# A nanobody interface on a plant ubiquitin-like domain

## The target surface

The surface covered by the binder ran from exposed β-strands across to a neighbouring helical face, with hydrophobic side chains in the middle and polar ones around the rim. It belonged to a ubiquitin-like domain-containing protein from flowering plants (Mesangiospermae), and the sequence used may represent a single domain. Every structure and outcome described here was computed, and none was measured.

Target sequence: MADSDGVDNNSALPTGSLSPPNTIKIHIKFSGRTIPLTIPPDSTVRIVKSLLQPLTNVLIRGQKLIFKGKVLIDAMNLDQLKILDGAKIMLIASEGLHQGG

Starting binder, a 125-residue nanobody: DVQLVESGGGLVNPGGSLRLSCAASGRTFSNDPMGWFRQAPGKEREFVVAILRANATLDAVSLEGRFTISRDNAKNTVYLQINSLRPEDTAVYYCASATRGGPFGEDYKERLDYWGQGTLVTVSS

Modelled complex:
């Protein structure tokens, strides 16, 4: 019902972790900090890395994302990897693969 | 010339809600990172929330998801919905934008290309 007004939120959302419709909130763990990223579940791992590059200053090729002990493959979508709302994903950066800006 | 103009600030009671707007002009920002910072009296400006490309958003962890950003590309405007307001949310709220592909967030506030003049939100104690 609320979607018909062109506003991307629901008026009857439950209490707790709230994400816009058709998105999930993932928690990227990086160097002792948490980056809470809300993103469509059909996004690829490559898209996630591209969003993290300006947030971390780590080049995409220097990023390794790990979920439940497995390294994520760039071409796969988050939903294919069974990454759900609230998921915690570790980012490991290769030494010396940071950009200056 | 580029301008970001915030509006919607005011006095609210604790537990209330408020929606701020940031109208952008002078260029189209539909693919640029845009977001909100705030500065409480006597404190440094701090990151609140941003909207990124691919419909992704980023919020500051300490704010417990009470701040929601959205974008209306037809109006070249971003919005900040603030829920469950607390006295510590009292601050001047600033809209900001990065150049296409530029960094955004707490660590990059000194590098953002465009800033609004701010709108004051006061939460009564």
């Amino acid at each position: 019902m609320a979607d018909s007004d062109g506003v991307d939120n629901n008026s009857a959302l439950p209490t707790g972790s709230l994400s816009p419709p058709n998105t999930i909130k993932i928690h990227i763990k990086f160097s002792g900090r948490t980056i809470p990223l809300t993103i469509p579940p059909d996004s690829t791992v490559r898209i996630v890395k591209s969003l993290l590059q300006p947030l971390t200053n780590v080049l995409i090729r220097g990023q390794k994302l790990i979920f439940k002990g497995k390294v994520l493959i760039d071409a796969m979508n988050l939903d294919q990897l069974k990454i759900l709302d609230g998921a915690k994903i570790m980012l490991i950066a290769s030494e010396g693969l940071h950009q200056g800006g | 010339d580029v301008q970001l103009v915030e509006s919607g600030g005011g006095l609210v009671n604790p537990g209330g809600s408020l929606r701020l707007s940031c109208a952008a002009s002078g260029r189209t920002f539909s693919n640029d990172p845009m977001g909100w910072f705030r500065q409480a009296p006597g404190k440094e400006r701090e990151f609140v929330v941003a909207i990124l490309r691919a419909n992704a958003t980023l919020d500051a962890v300490s704010l417990e998801g009470r701040f929601t950003i959205s974008r209306d590309n037809a109006k070249n405007t971003v919005y900040l919905q603030i829920n469950s307001l607390r006295p510590e949310d009292t601050a001047v709220y600033y809209c900001a934008s990065a150049t296409r592909g530029g960094p955004f967030g707490e660590d990059y506030k000194e590098r953002l290309d465009y800033w609004g003049q701010g709108t004051l939100v006061t939460v009564s104690s």

Residues were numbered sequentially along each chain, without an antibody numbering scheme. In the starting model, the binder's CDR2 loop spanned both parts of the site. Binder L52, A56 and L58 lay against a hydrophobic patch formed by target P36, I39, L51 and L55, with framework V61 also meeting P36. Binder T57 made a main-chain hydrogen bond with target T38, and binder D59 formed a salt bridge with target K25. CDR3 lay near target P54 and N57 and also reached target R33 and G100.

A script chose the swaps, all in the binder. Each trial was built on, and compared with, the best design so far, called the incumbent.

## CDR3 and the charged rim

Trial 1 combined R100->S and L112->I in CDR3, and binding was expected to increase greatly relative to the starting design. Neither position held a steady contact with the target before or after. Elsewhere, binder R53 came to rest against target L51, and binder D107 gained packing against target R33. The swaps may have acted indirectly, by changing how CDR3 sat, but the contacts did not reveal the cause or which swap mattered. Both were carried forward.

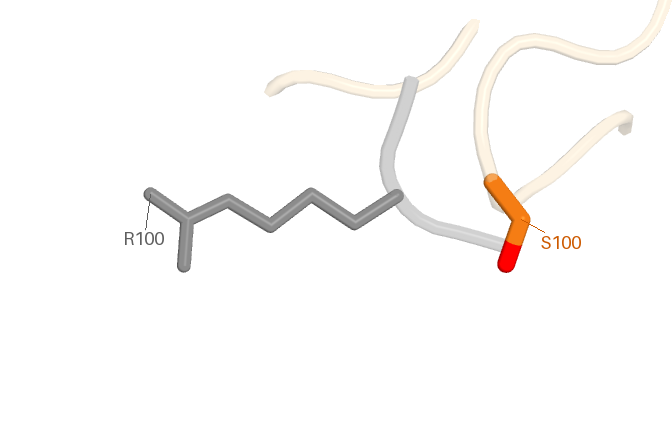
R100->S is shown with no target residue near enough to draw; in the close-ups, the old side chain is gray, the new one orange and target residues blue. The close-ups each come from a single predicted structure, whose polar contacts are dashed; the description keeps to bonds found in a majority of the models.

Swapped into the incumbent in trial 2, R111->I in CDR3 was predicted to impair binding severely. The arginine had only grazed target N57, G100 and G101, yet with isoleucine the binder could not be placed reliably. A long, positively charged side chain may have suited this polar rim better than a short, branched hydrocarbon. The swap was discarded.

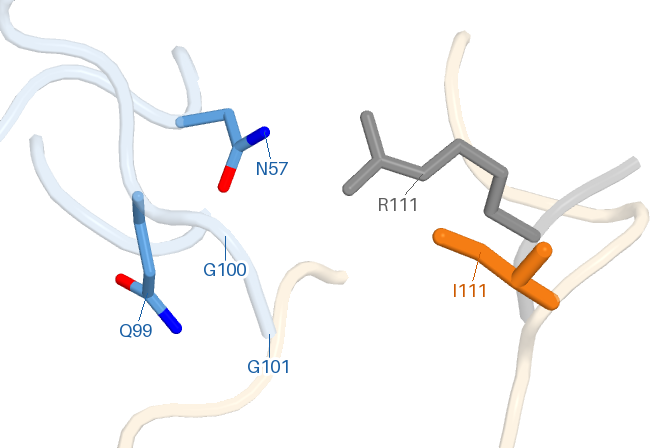
R111->I is shown with target N57, Q99, G100 and G101.

In the variant of trial 3, carrying D59->T in CDR2 and G102->A in CDR3, predicted recognition of the target was far poorer. Binder D59 had formed the salt bridge with target K25, while binder G102 had brushed target P54. No dependable complex emerged. Losing the charge pair was a plausible cause, although alanine could also have restricted a loop that needed glycine's flexibility. Neither swap was kept.

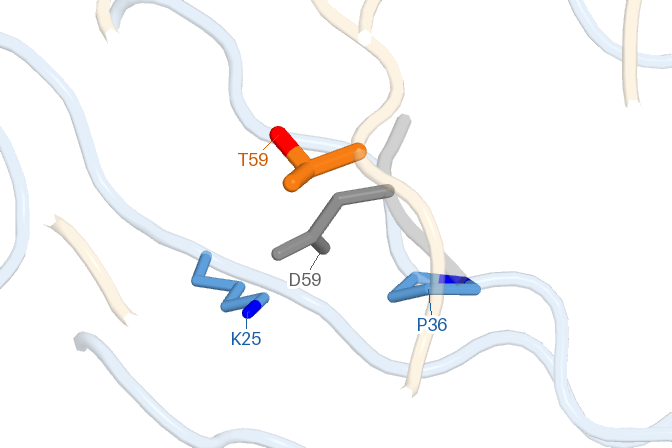
D59->T is shown with target K25 and P36.

## The contacts near target P40 and N57

With N55->R and A56->V together in CDR2 in trial 4, binding was expected to decrease relative to the incumbent. Binder N55 had made only glancing contact with target T38, whereas the arginine lay against target P40 and hydrogen-bonded to the backbone of target N22. Valine met target L51, as alanine had. The binder shifted, however, and although its D59 gained a main-chain hydrogen bond with target P36, its L52 lost target L51 and L55, and its P33 lost target P54. The new polar contacts apparently did not make up for the lost hydrophobic ones, and the pair was dropped.

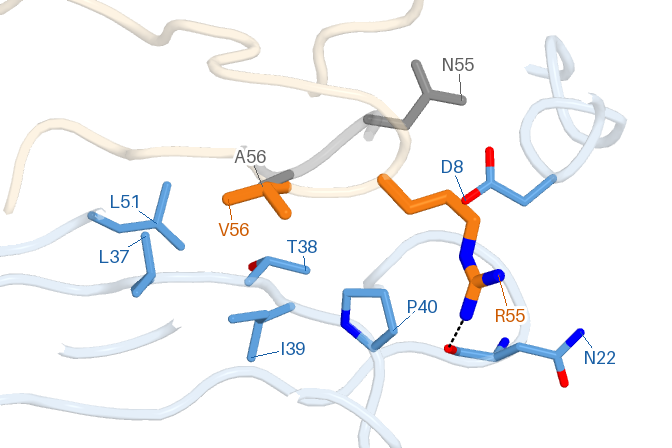
N55->R and A56->V are shown, with the old binder laid onto the new pose, among target D8, N22, L37, T38, I39, P40 and L51.

Introduced in trial 5, N55->R paired with P103->G in CDR3 was predicted to boost binding. The arginine again lay against target P40, whose ring could accommodate the hydrocarbon part of a long side chain. Binder P103 had only skimmed target P54, and glycine made no lasting contact. As the pose shifted, binder A56 added target I39 to its contacts, while binder P33, L52 and R53 lost their packing against target P54, L55 and L51, respectively. The contrast with trial 4 suggested that valine at 56 was harmful, that glycine at 103 was helpful, or both. This variant became the incumbent.

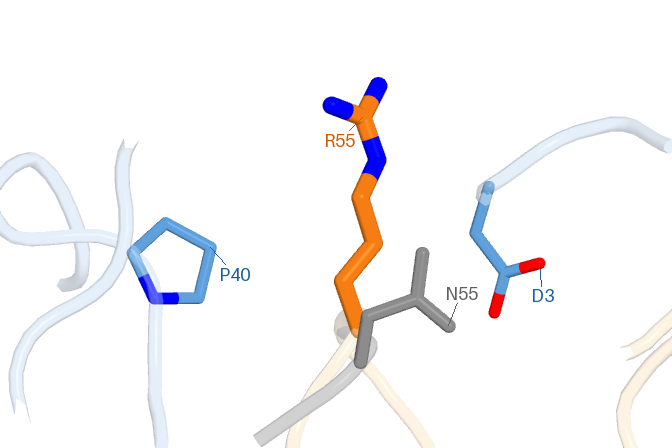
N55->R is shown with target D3 and P40.

In the R111->E variant of trial 6, modelled recognition was much poorer. In the incumbent, binder R111 had hydrogen-bonded to target N57, and with glutamate no credible pose was found. The swap reversed the charge and removed the arginine's hydrogen-bond donors, so polarity alone seemed insufficient here. Arginine was retained.

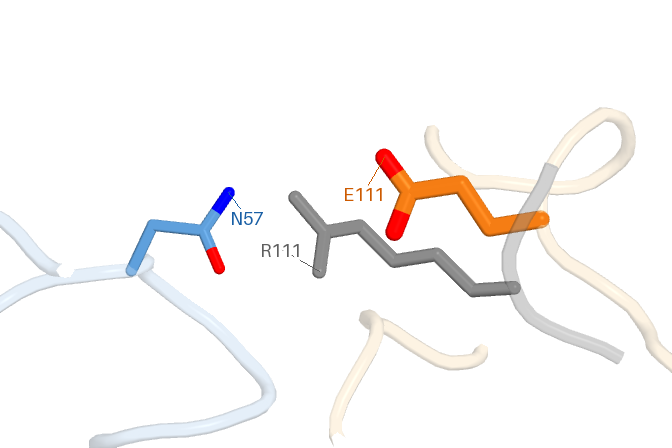
R111->E is shown with target N57.

Once R55->F and S100->V were combined in trial 7, binding was expected to fall below that of the incumbent. Phenylalanine kept the contact with target P40 and added target P21, as aromatic rings often do with prolines. Valine at binder position 100 lost serine's slight contact with target P54, and in the shifted pose binder R53 hydrogen-bonded to target S50. These contacts did not explain the decline, and both swaps were set aside.

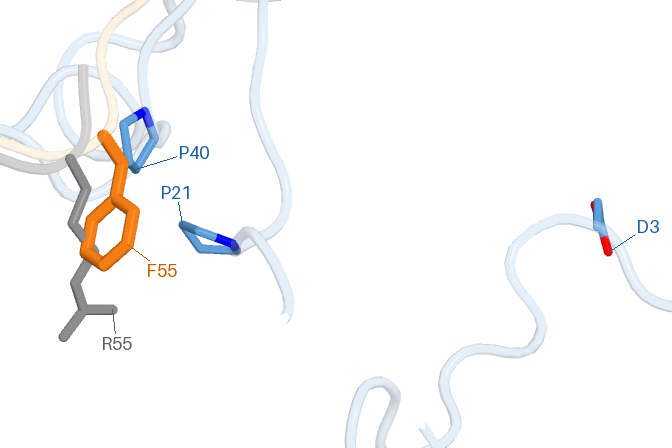
R55->F is shown with target D3, P21 and P40.

## The helical face and the strand edge

Applied in trial 8, R53->G in CDR2 and G101->E in CDR3 were predicted to weaken binding sharply. Binder R53 had lightly touched target S50 and L51, and binder G101 had lain just within reach of target P54 and L55. The variant had no convincing placement. Removing the arginine may have loosened CDR2, or the new carboxylate may have been poorly tolerated beside a nonpolar surface. The incumbent stood.

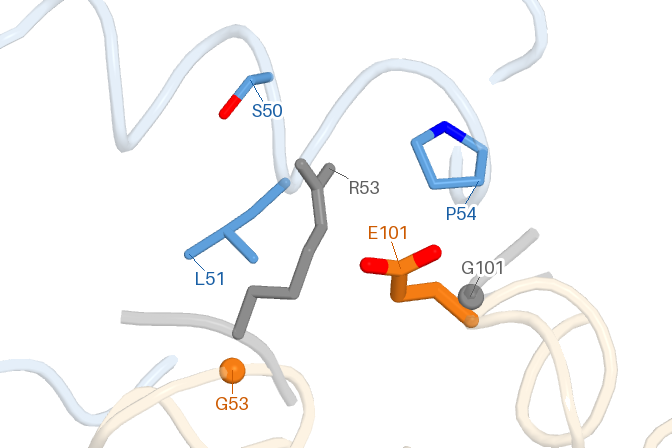
G101->E and R53->G are shown with target S50, L51 and P54.

With R111->L in trial 9, predicted recognition was far poorer. Leucine could not reproduce the side-chain hydrogen bond to target N57, and the position of the binder became uncertain. Isoleucine, glutamate and leucine had now each fared badly as single swaps, which pointed to a need for arginine's reach, positive charge or hydrogen-bond donors. The swap was rejected.

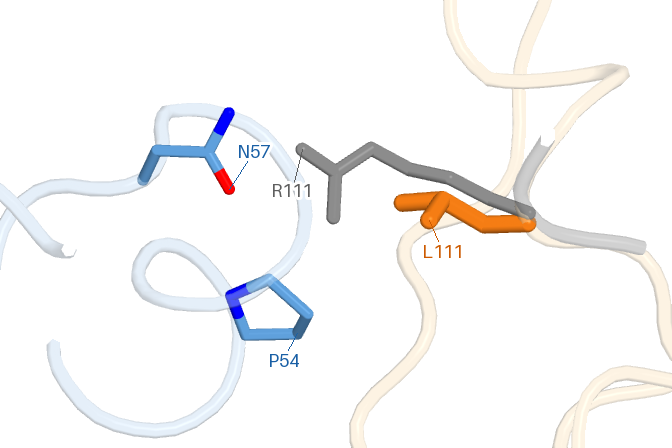
R111->L is shown with target P54 and N57, the variant laid onto the earlier design's pose.

For the variant of trial 10, with A56->M and D59->L in CDR2, binding was expected to drop steeply. Binder A56 had fitted against target I39 and L51, and binder D59 had paired with target K25. No reliable pose remained. Methionine may have been too large for the space, while leucine, like threonine earlier, offered the lysine no countercharge. Either could have accounted for the result, and neither was carried forward.

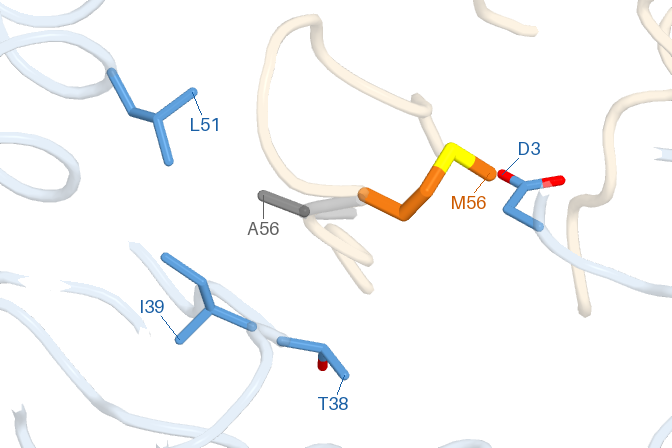
A56->M is shown with target D3, T38, I39 and L51, the variant laid onto the earlier design's pose.

Swapped into CDR2 in trial 11, L52->S and T57->D were predicted to impair binding greatly. Binder L52 had covered target L51, and binder T57 had made the main-chain hydrogen bond to target T38. The variant could not be positioned with any assurance. Serine removed hydrophobic bulk, and aspartate, which favors extended strands less than threonine does, may have disturbed the backbone pairing. Both were discarded.

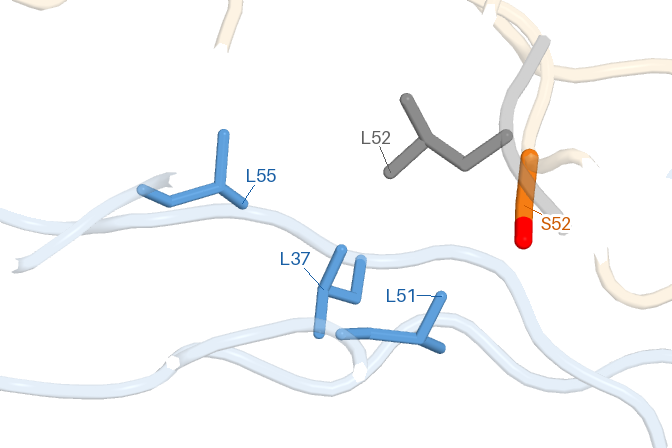
L52->S is shown with target L37, L51 and L55, the variant laid onto the earlier design's pose.

In the T57->F and G101->V variant of trial 12, computed recognition was much poorer. Phenylalanine preserved the main-chain bond to target T38 and lay against target P20 and T38, while valine turned glycine's marginal contacts into packing against target P54. The pose shifted, however, and binder A56 lost both target I39 and L51. The added bulk may have levered CDR2 off the hydrophobic patch, and the pair was not kept.

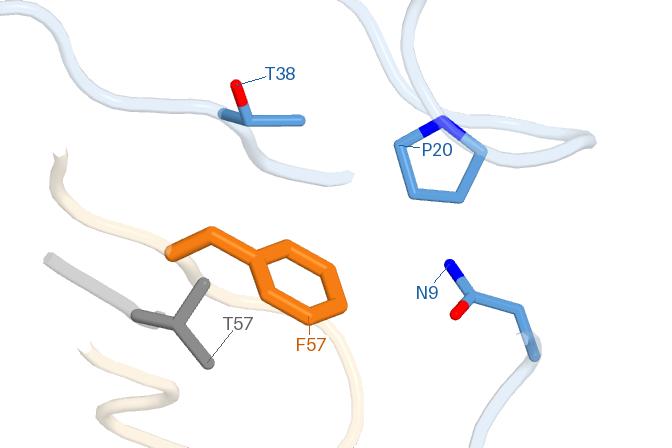
T57->F is shown with target N9, P20 and T38.

Once A56->S and S100->A were introduced in trial 13, binding was expected to decrease greatly. Binder A56 had sat against target I39 and L51, and binder S100 had just reached target P54. No trustworthy complex was obtained. A hydroxyl was probably unwelcome between hydrophobic side chains, although an effect of position 100 on CDR3 could not be excluded. The incumbent was unchanged.

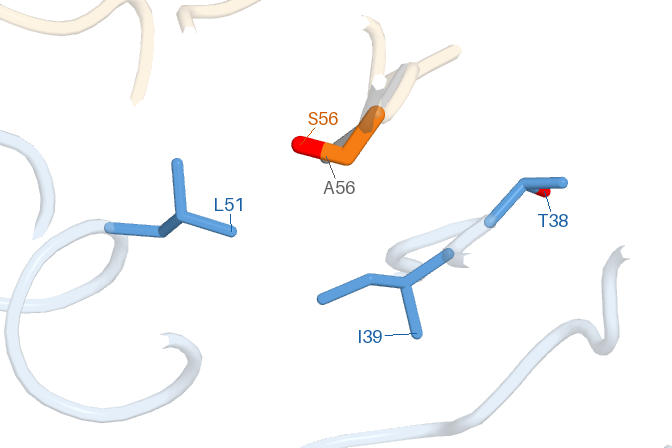
A56->S is shown with target T38, I39 and L51, the variant laid onto the earlier design's pose.

## The base of CDR3 and the hydrophobic patch

Swapped into the incumbent in trial 14, A98->T at the base of CDR3 was predicted to strengthen binding. Neither alanine nor threonine touched the target consistently, although the pose shifted. The β-branched residue may have helped to support the loop, but the contacts offered no direct explanation. The swap was carried forward.

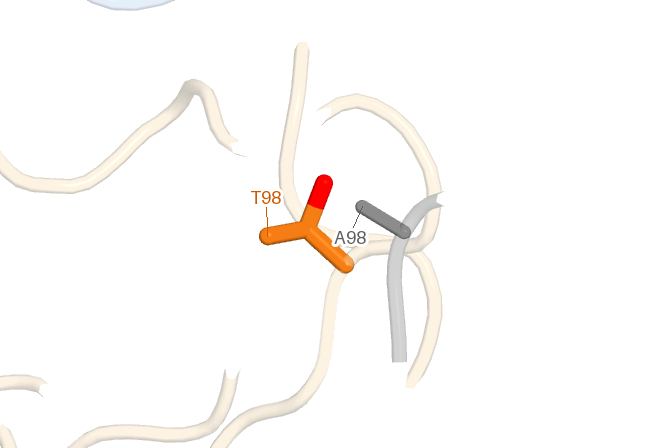
A98->T is shown with no target residue near enough to draw.

In the variant of trial 15, combining A56->V and R111->E, predicted recognition was far poorer. Valine kept target L51 but lost target I39. Binder R111 had hydrogen-bonded to the backbone of target P54, whereas glutamate made no steady contact. In the shifted pose, binder L58 also lost target L55. There were new main-chain bonding between binder D59 and target P36, a salt bridge from binder D107 to target R33, and a hydrogen bond from binder Y108 to the backbone of target L55. As in trial 4, polar gains apparently did not offset the losses, and both swaps were dropped.

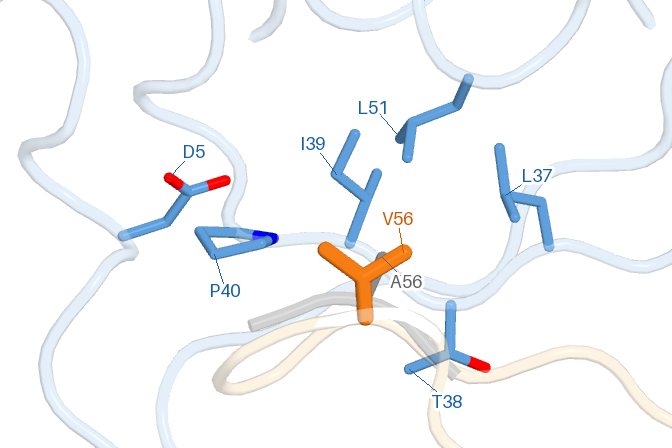
A56->V is shown with target D5, L37, T38, I39, P40 and L51.

With L52->A and S100->A in trial 16, binding was expected to fall far below that of the incumbent. Binder L52 had rested on target L51, and binder S100 had been at the fringe of target P54. The variant found no well-defined pose. Alanine was probably too short to cover the helix, but S100->A had also appeared in trial 13 and could have contributed to both declines. Neither swap was kept.

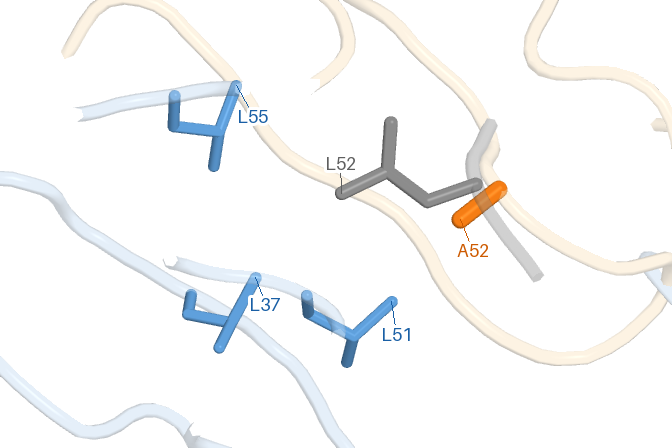
L52->A is shown with target L37, L51 and L55, the variant laid onto the earlier design's pose.

## The assembled interface

The best design was that of trial 14, carrying N55->R, A98->T, R100->S, P103->G and L112->I. It was predicted to bind far better than the starting nanobody, although its modelled interface was only moderately certain. Of the changed residues, only R55 contacted the target steadily, which suggested that some of the gain came from how the loops were held.

Final sequence: DVQLVESGGGLVNPGGSLRLSCAASGRTFSNDPMGWFRQAPGKEREFVVAILRARATLDAVSLEGRFTISRDNAKNTVYLQINSLRPEDTAVYYCASTTSGGGFGEDYKERIDYWGQGTLVTVSS

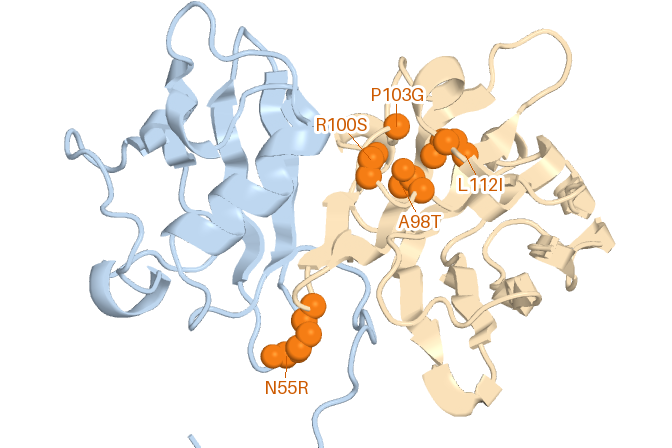
The whole final complex is shown with the target in pale blue, the binder in pale orange and side chains that differ from the start as orange spheres.

## What the target asks of a binder

The predictions favored a close hydrophobic fit through CDR2: leucine at binder position 52 against target L51, a small nonpolar alanine at 56 against target I39 and L51, and binder L58 and V61 over target P36, with L58 also reaching target L55. The last two positions were never varied. Around this core, the favored designs had threonine at 57 pairing with the backbone of target T38, an acidic residue at 59 facing target K25, and arginine at 55 along target P40. Arginine at 111, donating a hydrogen bond near target P54 and N57, had the clearest support from single swaps.

The predictions argued against hydrophobic or acidic residues at 111. More tentatively, because the swaps came in pairs, they disfavored shrinking L52, making A56 larger or polar, neutralizing D59, and replacing the binder's G101 or G102. Extra contacts at the rim brought no predicted benefit when the binder lost its hold on target I39 or L51.